The target is a STAS domain-containing protein from Adhaeribacter, or possibly one domain of it, and the binder is an antibody Fv.

Target sequence: MEINTYLKQDHYLISISGDIDSDKLIYLNNNLDKCLEVSTPAILIDCNHLTHVCVAGLRSLLRYQKLFQNQNKVIVLFGLQPKLEAVFFETGLDRFISLASSYNQALNLIRRN

Starting heavy and light chains: VH: QVQLQQSGPELVRPGASVKMSCKASGYTSNLPYVHWVKQRPGQALEWIGMIHTEKGHVTLNQKFRGKATLNVDKSSNTAYMQLSSLTSEDSAVYYCARVGSIPEYWGQGTTLTVSS VL: DIQMTQSPASLSASVGETVTITCRASENVDYALTWYQQKQGKSPQLLVYNAENLAEGVPSRFSGSGSGTQFSLKINSLQPEDFGGYFCQHVFLSPFTFGGGTKLEVK

Predicted complex (target, then binder):
Amino acid sequence: MEINTYLKQDHYLISISGDIDSDKLIYLNNNLDKCLEVSTPAILIDCNHLTHVCVAGLRSLLRYQKLFQNQNKVIVLFGLQPKLEAVFFETGLDRFISLASSYNQALNLIRRN
Amino acid sequence: QVQLQQSGPELVRPGASVKMSCKASGYTSNLPYVHWVKQRPGQALEWIGMIHTEKGHVTLNQKFRGKATLNVDKSSNTAYMQLSSLTSEDSAVYYCARVGSIPEYWGQGTTLTVSS
Amino acid sequence: DIQMTQSPASLSASVGETVTITCRASENVDYALTWYQQKQGKSPQLLVYNAENLAEGVPSRFSGSGSGTQFSLKINSLQPEDFGGYFCQHVFLSPFTFGGGTKLEVK
């Protein structure tokens, strides 16, 4: 699993590649903690190369969404592959976290206001 | 404000099928899911499944695989549930709910009676 | 499947009393827990979402608490309109199962 980050003017972009397995949770959570520390009003997560998320990883995302919401930050995941997108629908995480098909659609979501 | 209008009560014979509807009025673009719930008299609620109104994804409780079929008509903003091979165990009130992050809206329920 | 164990199944109380209803999840559902009220013959009504957030129009005498596997609904100073059925439901990993329910009756 590889995580790369990019600071933009109105959002923090985080790109996640590979599988989120149980042994990668500390690495994932450390990077999500950094997202809590940035001053941007939005966090965009690029999921185009994300291939798998274990149940504990999904639970971590749910927890951090609450933490971002408490900071009045908007979080948007974009580019989920169809198999993983179906997992988000099955788990109900899309009820809590906004999904977009592309980076441009994610930008449209955070800039409507 | 969103209102959900469910189809009227059904009285059917064992072995038949029934199709019930759940029509939404009002603004629903922030409420992408329709959930279906069963409640037999004096019993707890039982989650049947859900359908994403835009994507068409269906997730069913394994207990209802082969029993329930979920569909949606986007143009009429109406969700449908078909129940097949009916038995007396299927006699219940069936609720639909329209769900997003918040708020939740519930229909009035459809009473199904499977006569002996 | 994640199972919800709700207790008590039946509860008698007087107007003005404070009552607590509990739900336990068989697996960690974090904050993805919902409470409903259901009057006899009526559809469920949302009370609490995300474990502790009151739905719009719900009186402040209701409060939800808990996370992970243990959750409570507290009703302070019961009013006559509070008697009826109460259900929890988790909304993390499908199937989104309900607790067995609590019937709150006037003593």

The site is mostly helical. It takes in target residues from V55 to K66 and from E85 to L99, mixing hydrophobic and charged side chains. Numbering runs sequentially along each chain, with no antibody scheme.

All structures and binding changes here come from a model's assessment of each variant's interface, not from measurement. Each candidate is compared with the parent sequence, the best design up to that point.

## Candidate 1

What does heavy-chain S101D do in CDR-H3? It is predicted to bind far worse, and is dropped. The serine only grazes target R95, and the aspartate variant cannot be placed reliably on the target. An acid beside an arginine looks attractive, so the contacts offer no clear explanation.

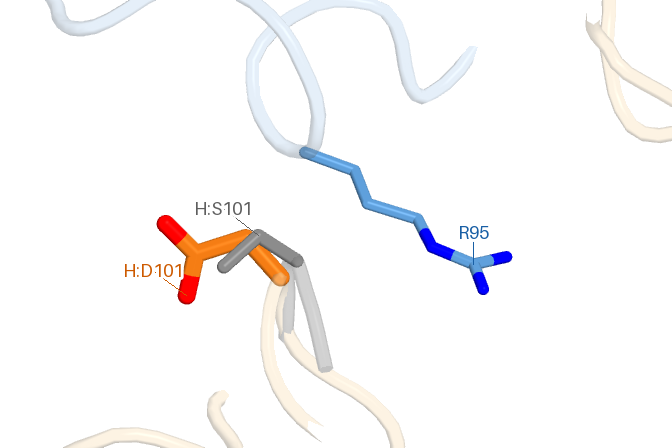
Heavy-chain S101D near target R95, with the old side chain gray, the new one orange and target residues blue. The close-ups each come from a single predicted structure, whose polar contacts are dashed; the text goes by what most predictions agree on, which may be fewer bonds.

## Candidate 2

How does light-chain D30G fare in CDR-L1? It is predicted to be strongly deleterious. The aspartate rests against target R63, whereas glycine yields no dependable complex. Removing the side chain probably costs both contact and charge complementarity, and may loosen the loop. D30 stays.

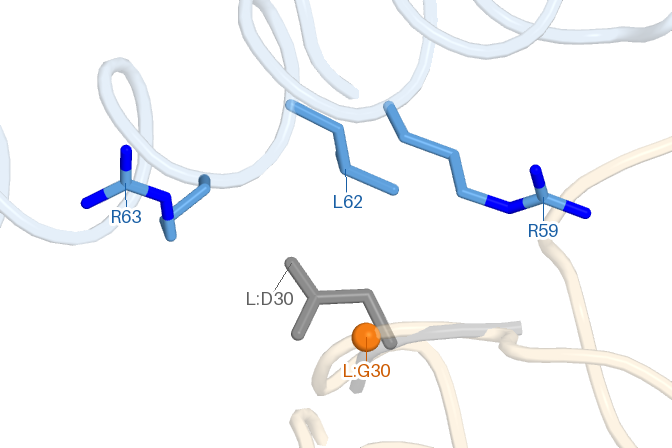
Light-chain D30G with target R59, L62 and R63.

## Candidate 3

What follows from combining heavy-chain H57T and E104D? Predicted binding is far worse, so neither is kept. In the parent sequence, H57 in CDR-H2 lies against target F89, and E104 in CDR-H3 forms a salt bridge with target R95. Both replacements are smaller and might fall short of their partners, but the resulting pose is uncertain and this candidate cannot apportion the blame.

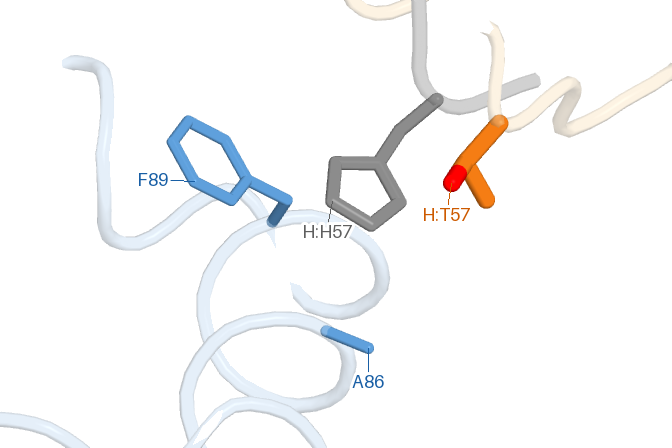
Heavy-chain H57T with target A86 and F89.

## Candidate 4

What is the effect of light-chain F92I in CDR-L3? The candidate is predicted to bind far worse and is discarded. The phenylalanine spreads across target L58, R59 and L62, while isoleucine gives no trustworthy arrangement. Hydrophobicity alone seems insufficient: this helix surface may need a broad, nonpolar ring.

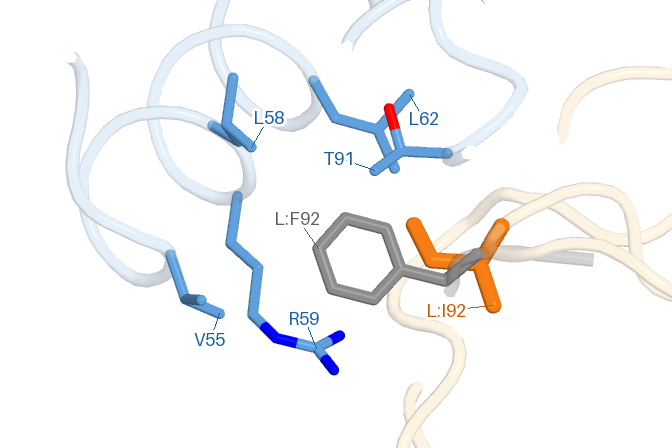
Light-chain F92I with target V55, L58, R59, L62 and T91.

## Candidate 5

How does the interface respond to heavy-chain V99H in CDR-H3? The mutation is predicted to be highly deleterious. Valine sits against target R95, and with histidine the model finds no convincing fit. A larger, more polar side chain plausibly crowds the arginine, so V99 remains.

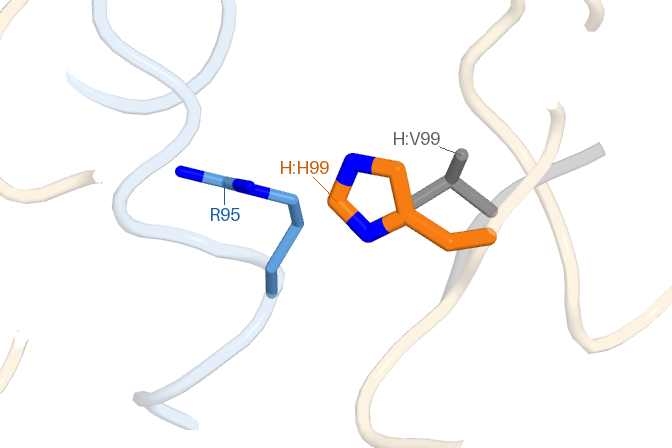
Heavy-chain V99H beside target R95.

## Candidate 6

What about heavy-chain G100L, the next position in that loop? It is predicted to bind worse and is set aside. The glycine hydrogen-bonds to target R95 through its own backbone, and the leucine variant has no well-defined pose. Glycine permits backbone shapes that other residues resist, which may be what this bond requires.

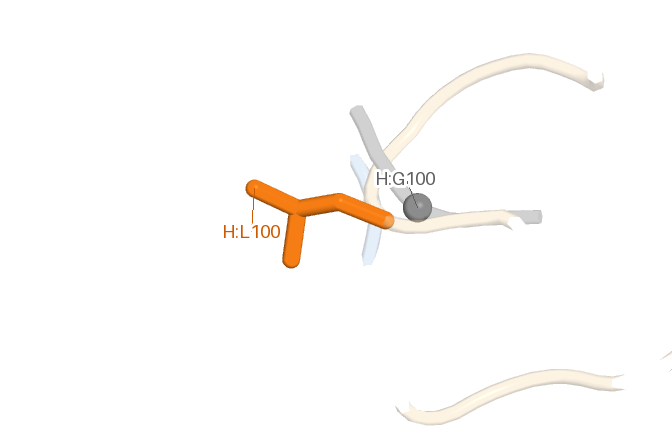
Heavy-chain G100L, with no target residue near enough to be drawn.

## Candidate 7

What comes of light-chain L93F in CDR-L3? Binding is predicted to be worse, and the leucine stays. It nestles against target T91, whereas phenylalanine leaves the placement in doubt. The rigid, bulkier ring may not fit the space available.

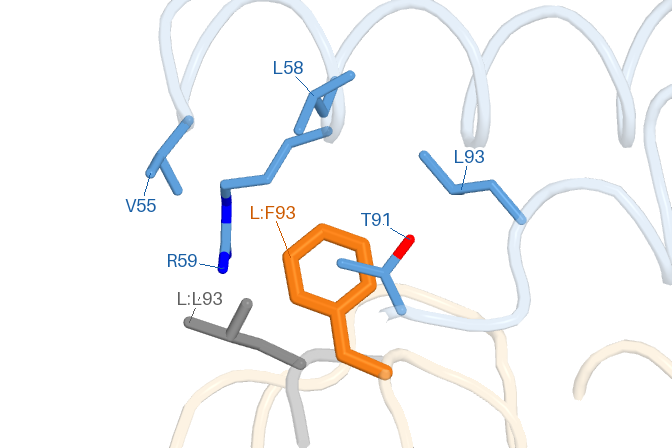
Light-chain L93F with target V55, L58, R59, T91 and L93.

## Candidate 8

How does heavy-chain Y33F in CDR-H1 turn out? It is predicted to bind far worse and is not retained. The tyrosine both touches and hydrogen-bonds to target D94, and the phenylalanine variant does not settle into a reliable complex. Only the hydroxyl is removed, which suggests that this polar link matters.

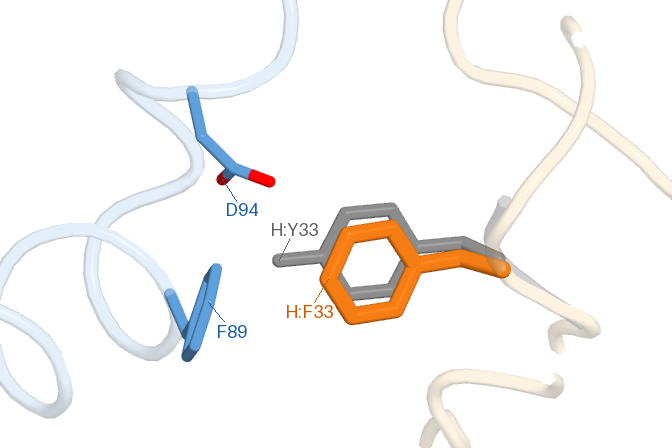
Heavy-chain Y33F laid onto the parent sequence's pose, with target F89 and D94.

## Candidate 9

What happens with light-chain Y31D in CDR-L1? The prediction is strongly deleterious, so Y31 stays. The tyrosine contacts target L62, K66 and F96, and hydrogen-bonds to target Q65 and the L62 backbone. Aspartate produces no credible pose. Despite the nearby lysine, a short acid probably cannot replace a ring covering hydrophobic surface.

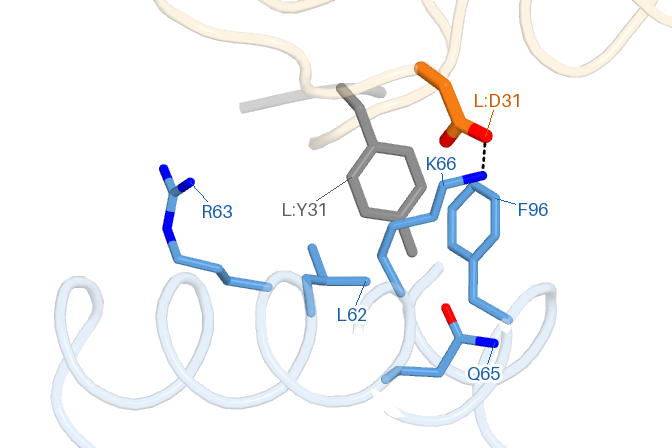
Light-chain Y31D with target L62, R63, Q65, K66 and F96.

## Candidate 10

How do heavy-chain S101K and light-chain E52D perform together? The pair is predicted to bind better and becomes the parent sequence. Where serine only brushed target R95, lysine reaches target S98 with a hydrogen bond. In CDR-L2, the shorter acid preserves the salt bridge to target K66. Heavy-chain Y33 also gains a hydrogen bond to the target F89 backbone. Lysine's reach and charge may suit a position where aspartate fares poorly, but neither mutation is tested alone, so neither can take the credit.

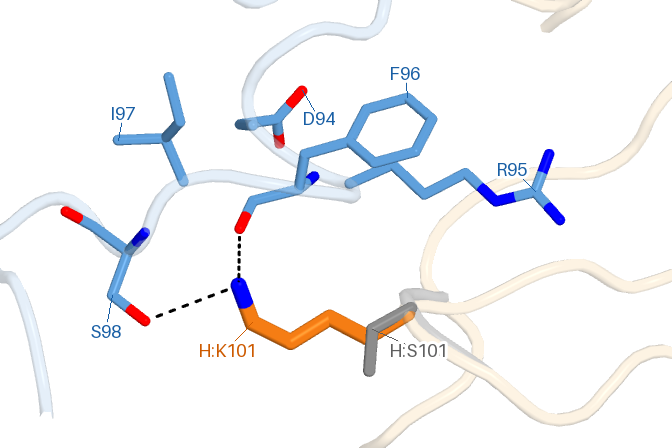
Heavy-chain S101K with target D94, R95, F96, I97 and S98.

## Candidate 11

What results from heavy-chain Y33E with light-chain F92H? This candidate is predicted to bind far worse, and both mutations are dropped. Beforehand, heavy-chain Y33 hydrogen-bonds to target D94 and the F89 backbone, while light-chain F92 covers target L58, R59, L62 and L93. Afterwards, no pose is dependable. Glutamate could repel target D94, and histidine could be too polar for the leucines. Either or both may be responsible.

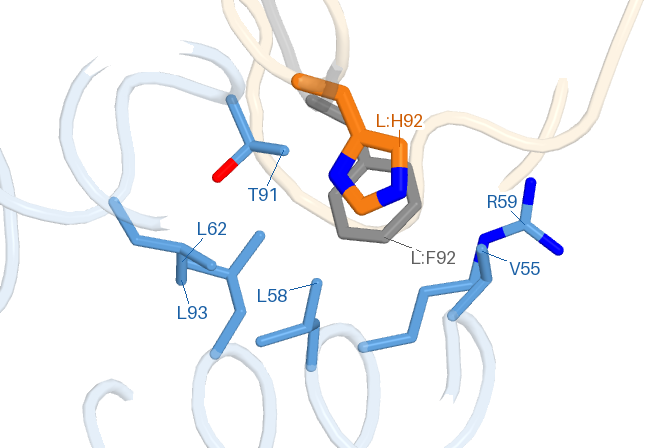
Light-chain F92H with target V55, L58, R59, L62, T91 and L93.

## Candidate 12

What does heavy-chain E104D do on its own? It is predicted to be deleterious, so glutamate stays. The salt bridge to target R95 disappears, and aspartate makes no consistent target contact. A new hydrogen bond from light-chain D30 to the target R63 backbone does not compensate. With the charge unchanged, the likely problem is reach. This may also explain part of candidate 3's result.

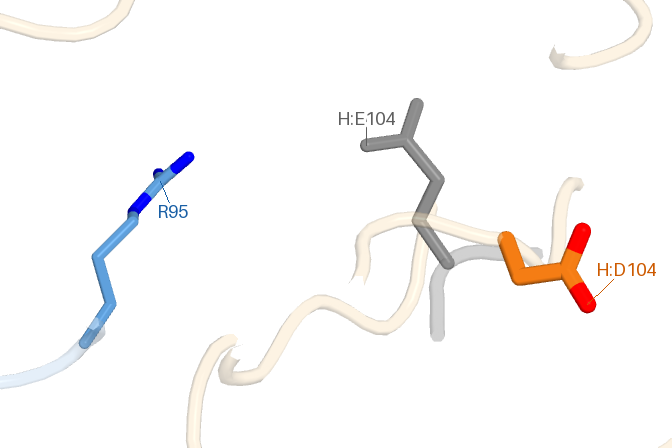
Heavy-chain E104D with target R95.

## Candidate 13

How does light-chain N28D in CDR-L1 compare? It is predicted to bind better and joins the parent sequence. Asparagine lies against target R59 and hydrogen-bonds to it through the light-chain backbone. Aspartate keeps both interactions and adds a salt bridge. The likely benefit is a complementary charge with almost no change in shape.

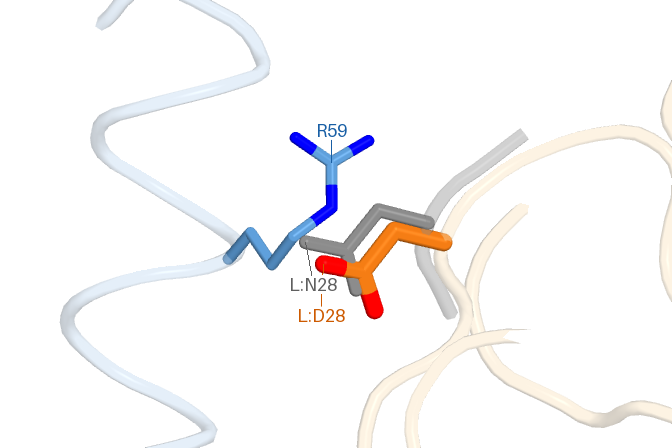
Light-chain N28D with target R59.

## Candidate 14

What is the outcome of heavy-chain H57L in CDR-H2? It is predicted to be strongly beneficial and is carried forward. Both histidine and leucine contact target F89, but leucine may offer the ring a better nonpolar surface. The threonine tried earlier, alongside another mutation, is smaller and more polar.

Other contacts shift too. Heavy-chain Y33 now presses on target F89 and R95 and hydrogen-bonds to the D94 backbone. Heavy-chain K55 loses contact with target F89, and heavy-chain K101 loses its packing against target R95 and its bond to S98. The gain may therefore partly reflect a resettled interface.

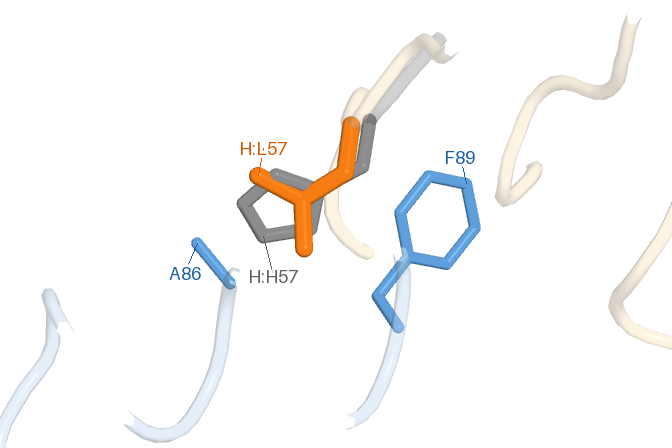
Heavy-chain H57L with target A86 and F89.

## Candidate 15

Where does light-chain D30E leave the design? It is predicted to be roughly neutral, and the parent sequence is unchanged. Aspartate touches target L62 and R63. Glutamate keeps those contacts, reaches target R59 and forms a salt bridge with R63. The contacts do not explain why this brings no gain. Given the glycine result, the position seems to need a side chain but to accept either acid.

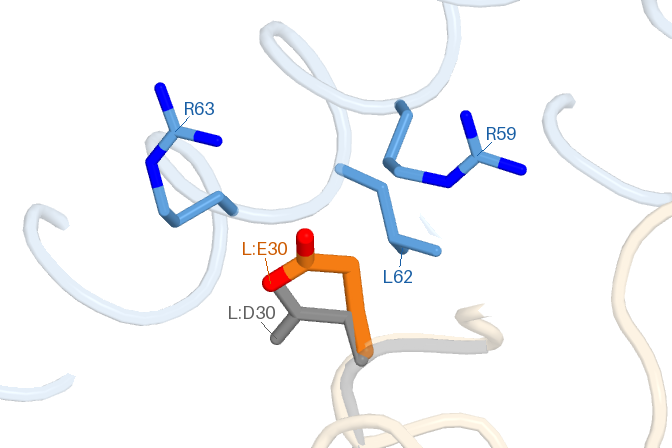
Light-chain D30E with target R59, L62 and R63.

## Candidate 16

What does heavy-chain Y33P do in CDR-H1? It is predicted to bind worse and is discarded. Tyrosine contacts target F89, D94 and R95 and hydrogen-bonds to D94, which proline scarcely reaches.

Heavy-chain M50 shifts from target F89 to E90, while heavy-chain K55 and T59 lose target E85 and F89, respectively. New contacts of heavy-chain L57 with target A86 and light-chain N50 with target F96 do not make up the loss. Like the other replacements here, proline lacks the hydroxyl-bearing ring that appears to anchor this spot.

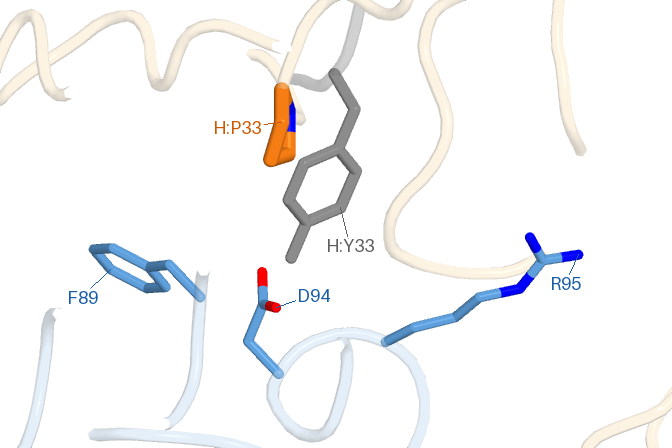
Heavy-chain Y33P with target F89, D94 and R95.

## The resulting design

The best design is candidate 14, carrying heavy-chain H57L and S101K with light-chain N28D and E52D. It is predicted to bind far better than the start, and its interface is modelled with confidence.

Final sequences: VH: QVQLQQSGPELVRPGASVKMSCKASGYTSNLPYVHWVKQRPGQALEWIGMIHTEKGLVTLNQKFRGKATLNVDKSSNTAYMQLSSLTSEDSAVYYCARVGKIPEYWGQGTTLTVSS VL: DIQMTQSPASLSASVGETVTITCRASEDVDYALTWYQQKQGKSPQLLVYNADNLAEGVPSRFSGSGSGTQFSLKINSLQPEDFGGYFCQHVFLSPFTFGGGTKLEVK

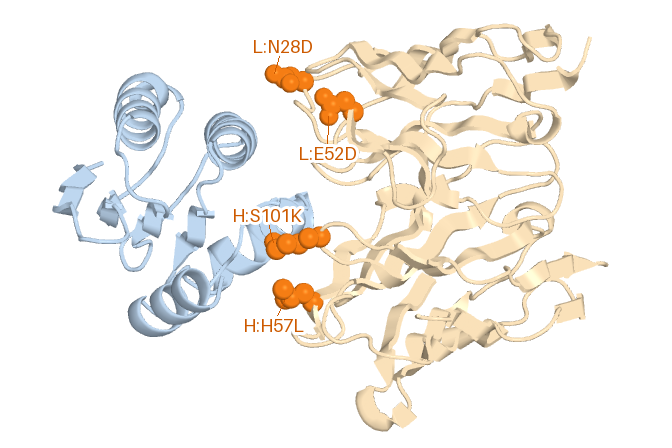
The whole final complex, with the target pale blue, the binder pale orange and side chains that differ from the start as orange spheres.

## What this target wants

On the heavy chain, the predictions favor leucine at 57 against target F89, with M50, H52 and T59 around the same ring. They favor tyrosine at 33, with its hydroxyl intact, for target D94. Around target R95, they favor compact V99, the backbone of G100 and an acid as long as glutamate at 104. Heavy-chain K101, which hydrogen-bonds with target R95 in the final model, is supported only together with light-chain D52, the partner of target K66.

On the light chain, the predictions favor aromatic Y31 and F92 over the hydrophobic surface around target L62, and leucine at 93 against target T91. Acids suit the neighboring arginines: aspartate at 28 by target R59, although that salt bridge is absent from the final model, and aspartate or glutamate at 30 by target R63.

The predictions disfavor replacing those aromatic residues, adding bulk at heavy-chain 99 or 100 or light-chain 93, shortening heavy-chain E104, and stripping the side chain from light-chain 30. Nor is a nearby positive charge reason enough to add an acid, as aspartate at heavy-chain 101 and light-chain 31 shows.